# Design review of a minibinder for a Pseudacidovorax intermedius GntR protein

The target is the GntR C-terminal domain-containing protein from Pseudacidovorax intermedius.

Target sequence: MVKELTLAQLREAFDLRQMVEPLLMRAAVSRLSEAALKEAAELVERMAQERNAWTFSRLNSRFHQILYEAADMPLSMQILTMLQGYIQRMSFMQLSMMGFNRSSNEDHRLILDACRRGDADAAARHVADHVSGIKTVVMGLYAQLHGDTGADELHSKPPRHAN

Starting binder: SKAEEKFAKKIKKLISKFKKYAKNKDQDKEKRKKELRSLIKELFAIGEEYLENKKDSKSLDLNDALNEATELGIAAVKAAQ

Computed backbone of the complex, before any changes:
């Protein structure tokens, strides 16, 4: 039995992703090989045609991994993998991320284009915007799920547990 | 399989409910809030069932239906403010 994240923990996980993923992306841009960029471009085209949400999710993960691995920052990658693992244990989060990613494949093209022209600042901003979009969708669905039913996990900013 | 057909029927029913929700613009605002919350709970329950069985599903119709239901749910939440 896998314990679900609280809303506060989920928000924290996304906030940490917002710090780590742009850092990785910025560091990676000047180190991306032609082969890595070609593979990332092929993944974007495959995602545009993919009808299976589970397969789409795996293609999306590989796209970001190929880009971020070029940063050569293994501790940051381990942190990101751990954070994504926690989120993936929440079934509705996995579903909502799959739905968002399919509707937002243009973000992947923006990231790739910035990488191709060597613009580390733009690539990092596009990644940050992409993660922020995912956070907004996931938090919105979670709030609707737990609205008036007395859901135990609506803590966007819990008053006192941080001490 | 018969279990997959039953599950796909549940998803298609939810899609129909989301589409009706989107079309009914003159409904009382409080009633619309309750309906949206109910539809999102139904989407979550379907998502839980899908993930329990996801590694064995090869149905493109099932995958397309789930994607459509999720996209409709996201759009409905965005439109609600």
């Amino acid at each position: 039995m896998v314990k679900e994240l609280t809303l506060a923990q989920l928000r924290e996980a996304f906030d940490l992703r917002q710090m780590v993923e742009p850092l990785l992306m910025r560091a990676a841009v000047s180190r991306l090989s032609e082969a890595a960029l070609k593979e990332a471009a092929e993944l974007v085209e495959r995602m545009a045609q993919e009808r299976n949400a589970w397969t789409f999710s795996r293609l999306n993960s590989r796209f970001h991994q190929i880009l971020y691995e070029a940063a050569d920052m293994p501790l940051s990658m381990q942190i990101l993998t751990m954070l994504q693992g926690y989120i993936q244990r929440m079934s509705f989060m996995q579903l909502s991320m799959m739905g968002f990613n399919r509707s937002s494949n243009e973000d992947h093209r923006l990231i790739l284009d910035a990488c191709r022209r060597g613009d580390a600042d733009a690539a990092a901003r596009h990644v940050a915007d992409h993660v922020s979009g995912i956070k907004t969708v996931v938090m919105g669905l979670y709030a609707q799920l737990h609205g008036d039913t007395g859901a135990d996990e609506l803590h966007s900013k819990p008053p006192r547990h941080a001490n | 399989s018969k279990a997959e057909e039953k599950f796909a029927k549940k998803i298609k029913k939810l899609i129909s409910k989301f589409k009706k929700y989107a079309k009914n613009k003159d409904q009382d605002k409080e009633k619309r809030k309750k309906e949206l919350r109910s539809l999102i709970k139904e989407l979550f329950a379907i998502g839980e069932e899908y993930l329990e069985n996801k590694k064995d599903s090869k149905s493109l119709d099932l995958n397309d239906a789930l994607n459509e239901a999720t996209e409709l749910g996201i759009a409905a939440v965005k439109a609600a403010q």

Nothing here is measured in a lab: the structures and the effect of every swap are computer predictions.

Step 1. The swaps G47->V and E48->L sit in binder helix 2, where G47 grazes target L95 and E48 hydrogen-bonds to target S91. The variant is predicted to lose much of its affinity, so the starting design stays. No reliable bound arrangement emerges. Leucine cannot make the glutamate's hydrogen bond, which may matter in this pose, but the two effects are not separated.

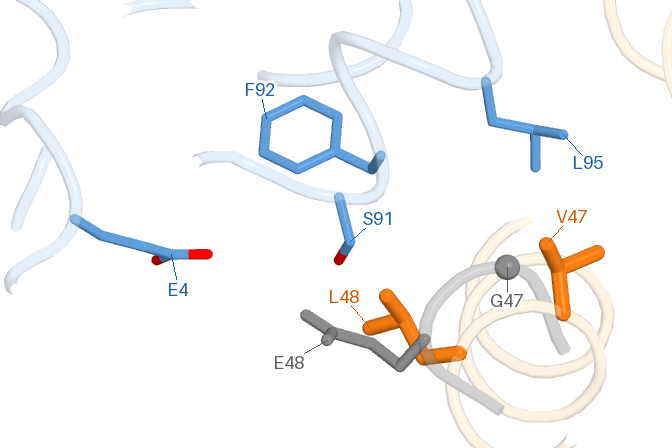
G47->V and E48->L on the earlier pose near target S91 and L95, with old side chains gray, new ones orange and target residues blue. Only one of the repeated predictions is pictured each time, with dashes for its possible hydrogen bonds; some don't hold up in repeat predictions, and the text doesn't count them.

Step 2. The binder takes L36->I, L43->Y, F44->L and K54->R. L36 rests on target Q144, L43 on target L95, and F44 on target F92 and L145, while K54 has no lasting partner. Under this variant, interaction with the target is predicted to be disfavoured, and the swaps are dropped. Its placement is uncertain. Trading a ring for leucine at 44, and the reverse at 43, may spoil a hydrophobic fit.

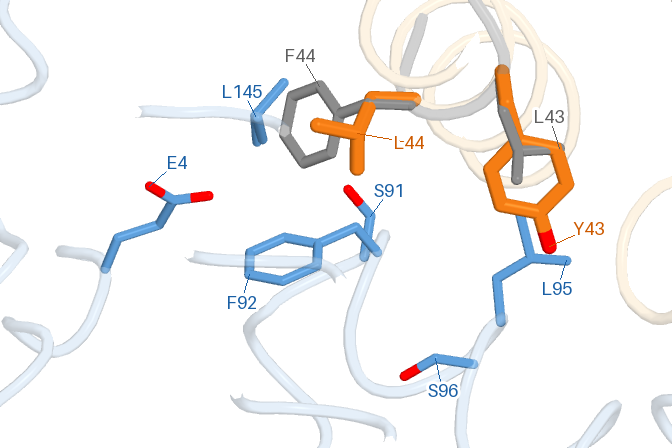
L43->Y and F44->L on the earlier pose, near target F92, L95 and L145.

Step 3. L43->Q changes the leucine against target L95, and N67->D changes a helix 4 residue against target R102. The computed verdict is a large loss, so the starting design stands. New contacts cannot be assigned. A polar glutamine probably suits the target's leucine poorly, though the added negative charge could also contribute.

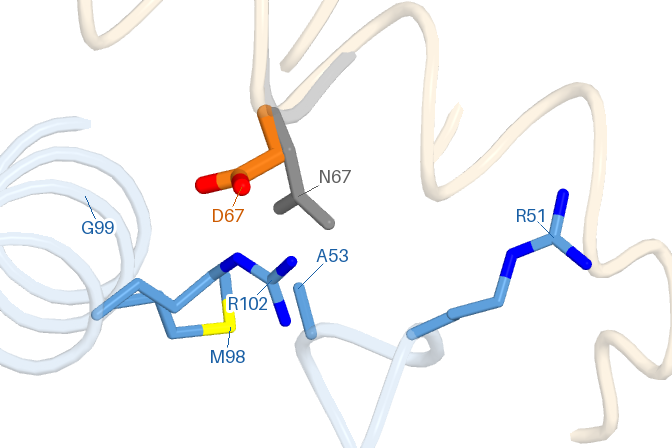
N67->D on the earlier pose, near target M98, G99 and R102.

Step 4. This step combines L36->F, K54->E, L66->Q and I74->M. Binder L36, L66 and I74 touch target Q144, L95 and V137 respectively, and K54 has no steady contact. The change sharply decreases predicted affinity and is not kept. The binder finds no dependable position, perhaps because it gives up a hydrophobic contact at 66 while reshaping two others.

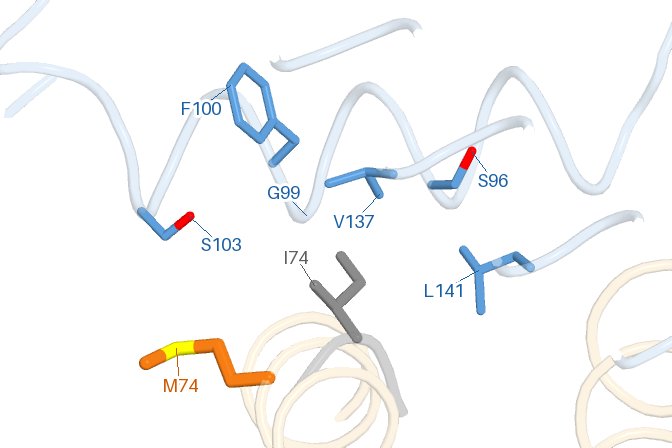
I74->M on the earlier pose, near target F100, V137 and L141.

Step 5. L51->E and N67->K put charges where binder L51 meets target S91 and binder N67 meets target R102. The variant is predicted to gain a great deal of affinity and becomes the best design so far. The binder shifts, setting E51 against target W54 and S91, and K67 and T70 against target F100. Binder Y50 gains a hydrogen bond to target N52, and binder K55 a backbone hydrogen bond to the same residue. Neither new charge forms a salt bridge, so the pair probably helps through this new seating.

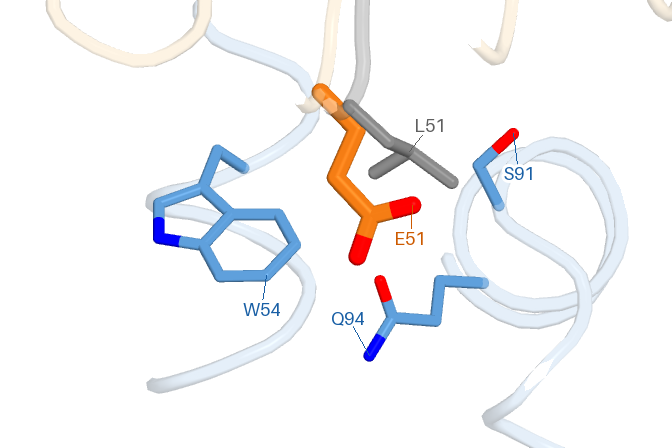
L51->E with target W54, S91 and Q94.

Step 6. F44->L and V77->P alter both contacting helices. F44 now lies against target L141 and L145, and V77 against target G140 and L141. Under this variant, interaction is expected to be strongly disfavoured, and step 5 remains the best design so far. No trustworthy pose results. Proline probably disrupts helix 4, and leucine may cover less of the hydrophobic patch than the ring does.

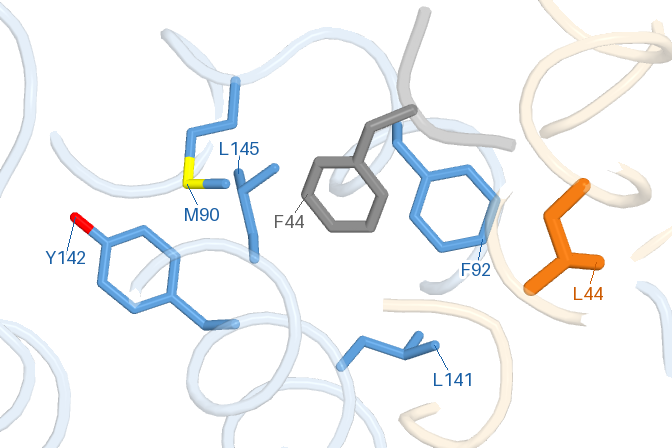
F44->L on the earlier pose, near target F92, L141 and L145.

Step 7. L43->Q is paired with N63->G. L43 now touches target F92, and N63 touches target R51 and N52. The predicted verdict is a large loss, and neither swap is kept. The binding geometry is unresolved. Together with step 3, this suggests that position 43 prefers a nonpolar side chain, although glycine may also loosen helix 4.

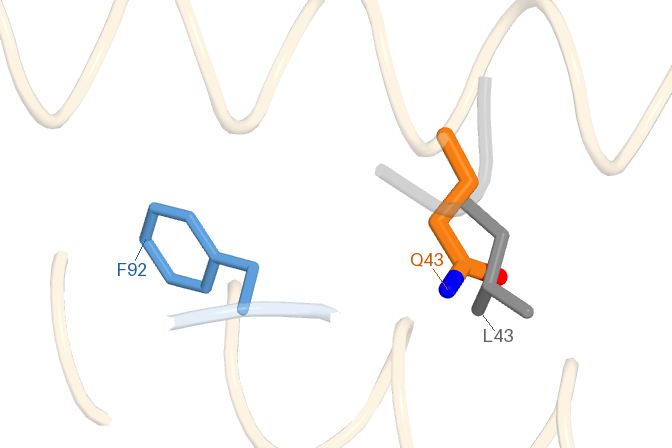
L43->Q with target F92.

Step 8. The swaps are L36->R, E51->M, D64->L and L66->A. L36 contacts target Q144, E51 contacts target W54 and S91, D64 forms a salt bridge with target R51, and L66 brushes target A53 and F100. The change greatly decreases modelled affinity and is discarded. The complex has no well-defined pose. Leucine cannot keep the salt bridge, which is one plausible cause among four simultaneous changes.

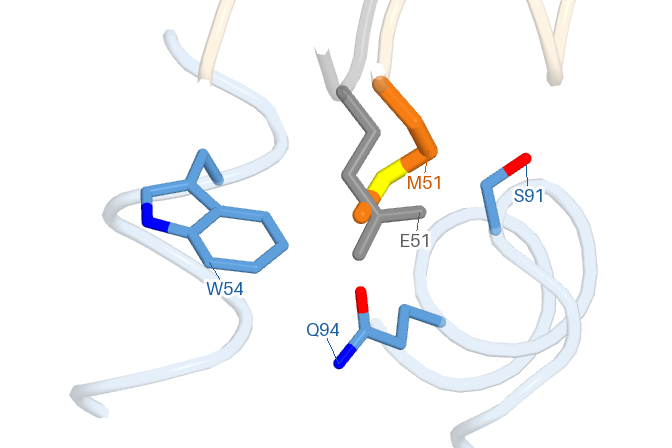
E51->M on the earlier pose, near target W54, S91 and Q94.

Step 9. T70->S and E71->M replace helix 4 neighbours that both lean on target F100. The variant is predicted to gain affinity and becomes the best design so far. S70 only skims target L95, and M71 holds no steady contact, so the contacts do not explain the gain.

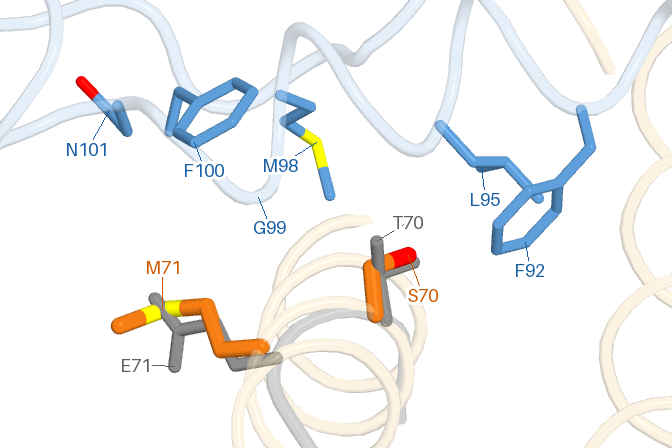
T70->S and E71->M with target L95, M98 and F100.

Step 10. K55->M and N63->M introduce two methionines. K55, in helix 3, has a backbone hydrogen bond to target N52 and touches target W54, while N63 sits against target R51 and N52. Under this variant, interaction is predicted to be disfavoured, so the step 9 design stays. M55 has no lasting contact, and M63 only grazes the target. Binder L43 and S70 gain contacts with target L95, but binder R37 leaves target Q144, and binder Y50 loses its hydrogen bonds to target N52 and A53. The lost polar network probably outweighs the additions.

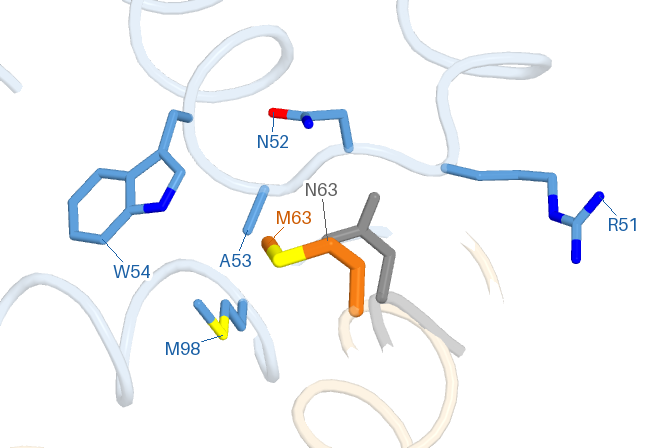
N63->M with target R51, N52, A53 and M98.

Step 11. This step makes K33->L, F44->I, E51->T and K55->H. K33 just reaches target Q144, and F44 nestles among target F92, L141, Y142 and L145. E51 touches target W54 and S91, and K55 engages target N52 and W54. The computed verdict is a large loss, and the swaps are set aside. No reliable contacts can be read. Every variant lacking a ring at 44 has fared worse, hinting at an aromatic preference, though each carries other swaps.

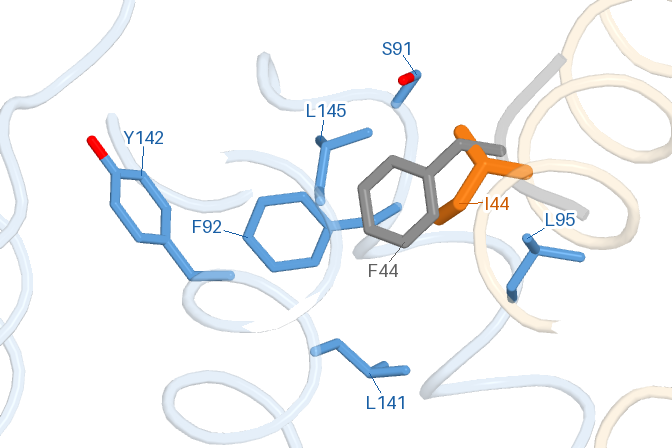
F44->I with target F92, L141, Y142 and L145.

Step 12. E51->R reverses the charge beside target W54 and S91, and I74->V shortens the side chain on target V137. The change does not appreciably alter predicted affinity, so step 9 remains the best design so far. Binder R51 meets target F92, and V74 touches target M97 and V137. Binder F44 and S70 pick up target Q94 and M97 respectively, while binder R37 and Y50 release target Q144 and W54. These trades may cancel, and a negative charge at 51 appears dispensable.

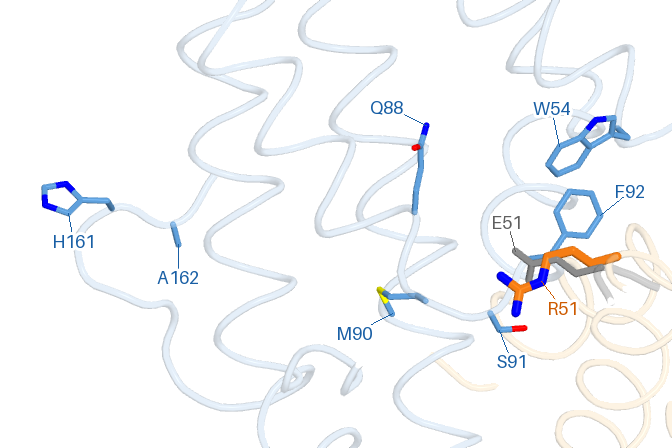
E51->R with target W54, S91 and F92.

Step 13. The swaps are F44->Y, G47->V, D56->L and S57->K. F44 occupies the patch of target F92, L141, Y142 and L145, and G47 grazes target L95. D56 has no regular partner, and S57 makes a backbone hydrogen bond to target N52. The variant is predicted to gain affinity, and all four swaps carry forward. In a shifted pose, Y44 hydrogen-bonds to target S91 while retaining target F92 and L145, and V47 lies against target Q94 and L95. L56 and K57 make no steady contact. Binder Y50 moves from target N52 and A53 to target M98, binder L43 meets target L95, and binder R37 gains a backbone hydrogen bond to target Q144. The added hydroxyl and valine packing are plausible contributors. G47->V also appears in the step 1 loss, so either its effect depends on context or E48->L is responsible there.

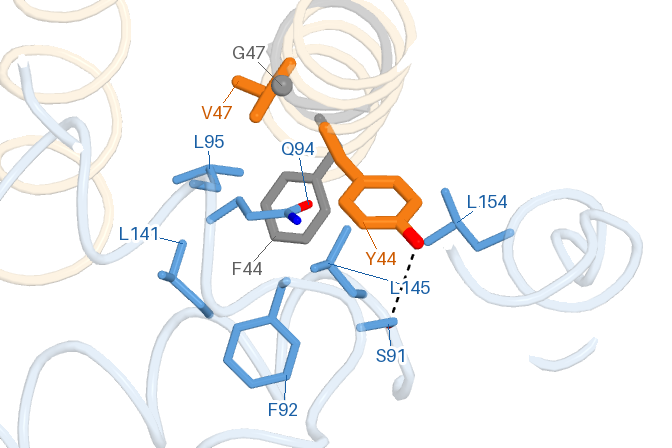
F44->Y and G47->V with target S91, F92, Q94 and L95.

Step 14. The binder takes K33->T, K41->N, S70->Q and I74->H. K33 brushes target Q144, K41 rests on target L145, S70 on target M98, and I74 on target G99 and V137. Under this variant, interaction is expected to be strongly disfavoured, leaving step 13 as the best design so far. No settled pose is found. Glutamine may crowd the close approach of helix 4, and histidine may be too polar for target V137.

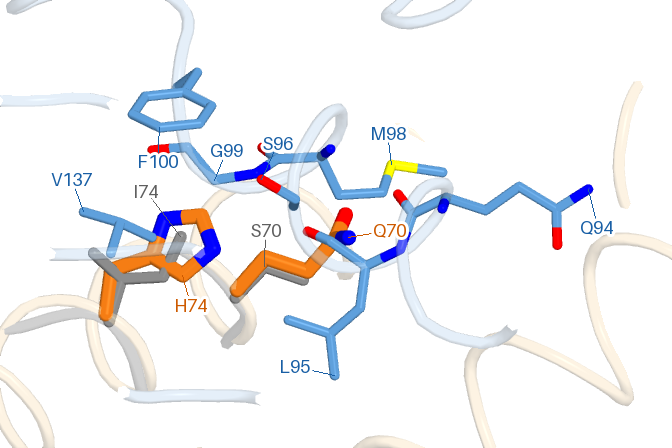
S70->Q and I74->H on the earlier pose, near target M98, G99 and V137.

Step 15. K6->E changes a helix 1 residue with no stable target contact, and E48->M changes one that now only skims target S91. The predicted verdict is roughly neutral, and neither swap is adopted. E6 stays unengaged, while M48 touches target Q94. Binder E48 no longer has its original hydrogen bond, which may explain why it is replaceable here.

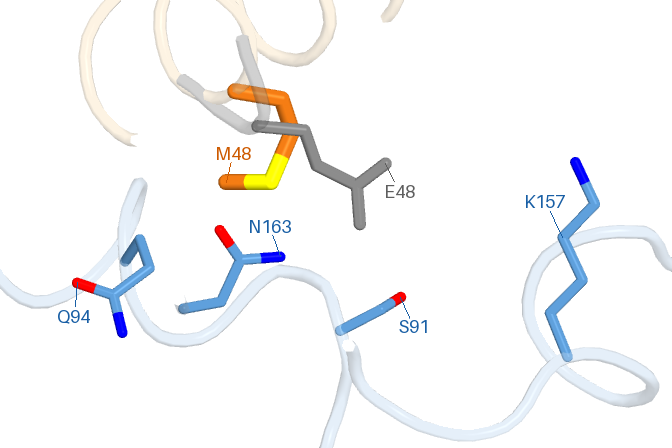
E48->M with target S91 and Q94.

Step 16. This step combines R37->W, A45->Q, K57->H and V77->T. R37 has a backbone hydrogen bond to target Q144 and touches target D148, V77 sits on target G140, and A45 and K57 lack steady partners. The change greatly decreases predicted affinity and is not kept. The bound arrangement is uncertain. Tryptophan may fit poorly beside the acidic target D148, and threonine puts a hydroxyl into a nonpolar contact.

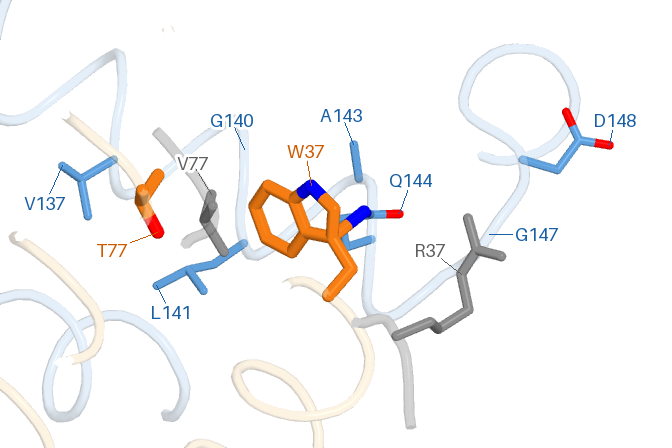
R37->W and V77->T on the earlier pose, near target G140, Q144 and D148.

The best design overall comes from step 13 and is predicted to bind far better than the start. It carries F44->Y, G47->V, L51->E, D56->L, S57->K, N67->K, T70->S and E71->M.

Final binder: SKAEEKFAKKIKKLISKFKKYAKNKDQDKEKRKKELRSLIKELYAIVEEYEENKKLKKSLDLNDALKEASMLGIAAVKAAQ

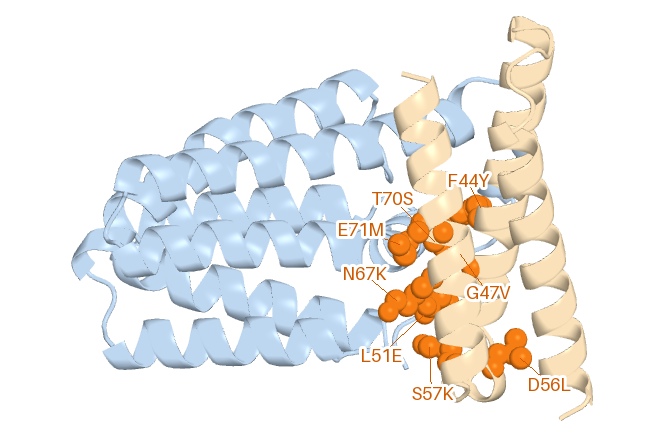
The final complex, with the target pale blue, the binder pale orange and side chains that differ from the start as orange spheres.

The predictions favour a binder that presents two helices, with a hydrophobic centre and polar edges. No swap is tested alone, so each positional preference is an inference. On binder helix 2, they favour an aromatic residue at 44 against target F92 and L145, with tyrosine also reaching target S91. Nonpolar L43 and V47 cover target L95, while L36, R37, I40 and K41 line the target stretch from L141 to D148.

On binder helix 4, they favour a polar cluster around target R51, with salt bridges from D61 and D64 and hydrogen bonds from N63 and K67 to its backbone. A small residue at 70 suits target M98, and branched hydrophobic residues at 74 and 77 suit target V137 and G140. Binder positions 6, 48 and 51 show some latitude, depending on the pose. The predictions argue against removing the ring at 44, putting polar residues at 43, 66, 74 or 77, stripping the polar groups from 63 and 64, and placing proline or glycine in helix 4.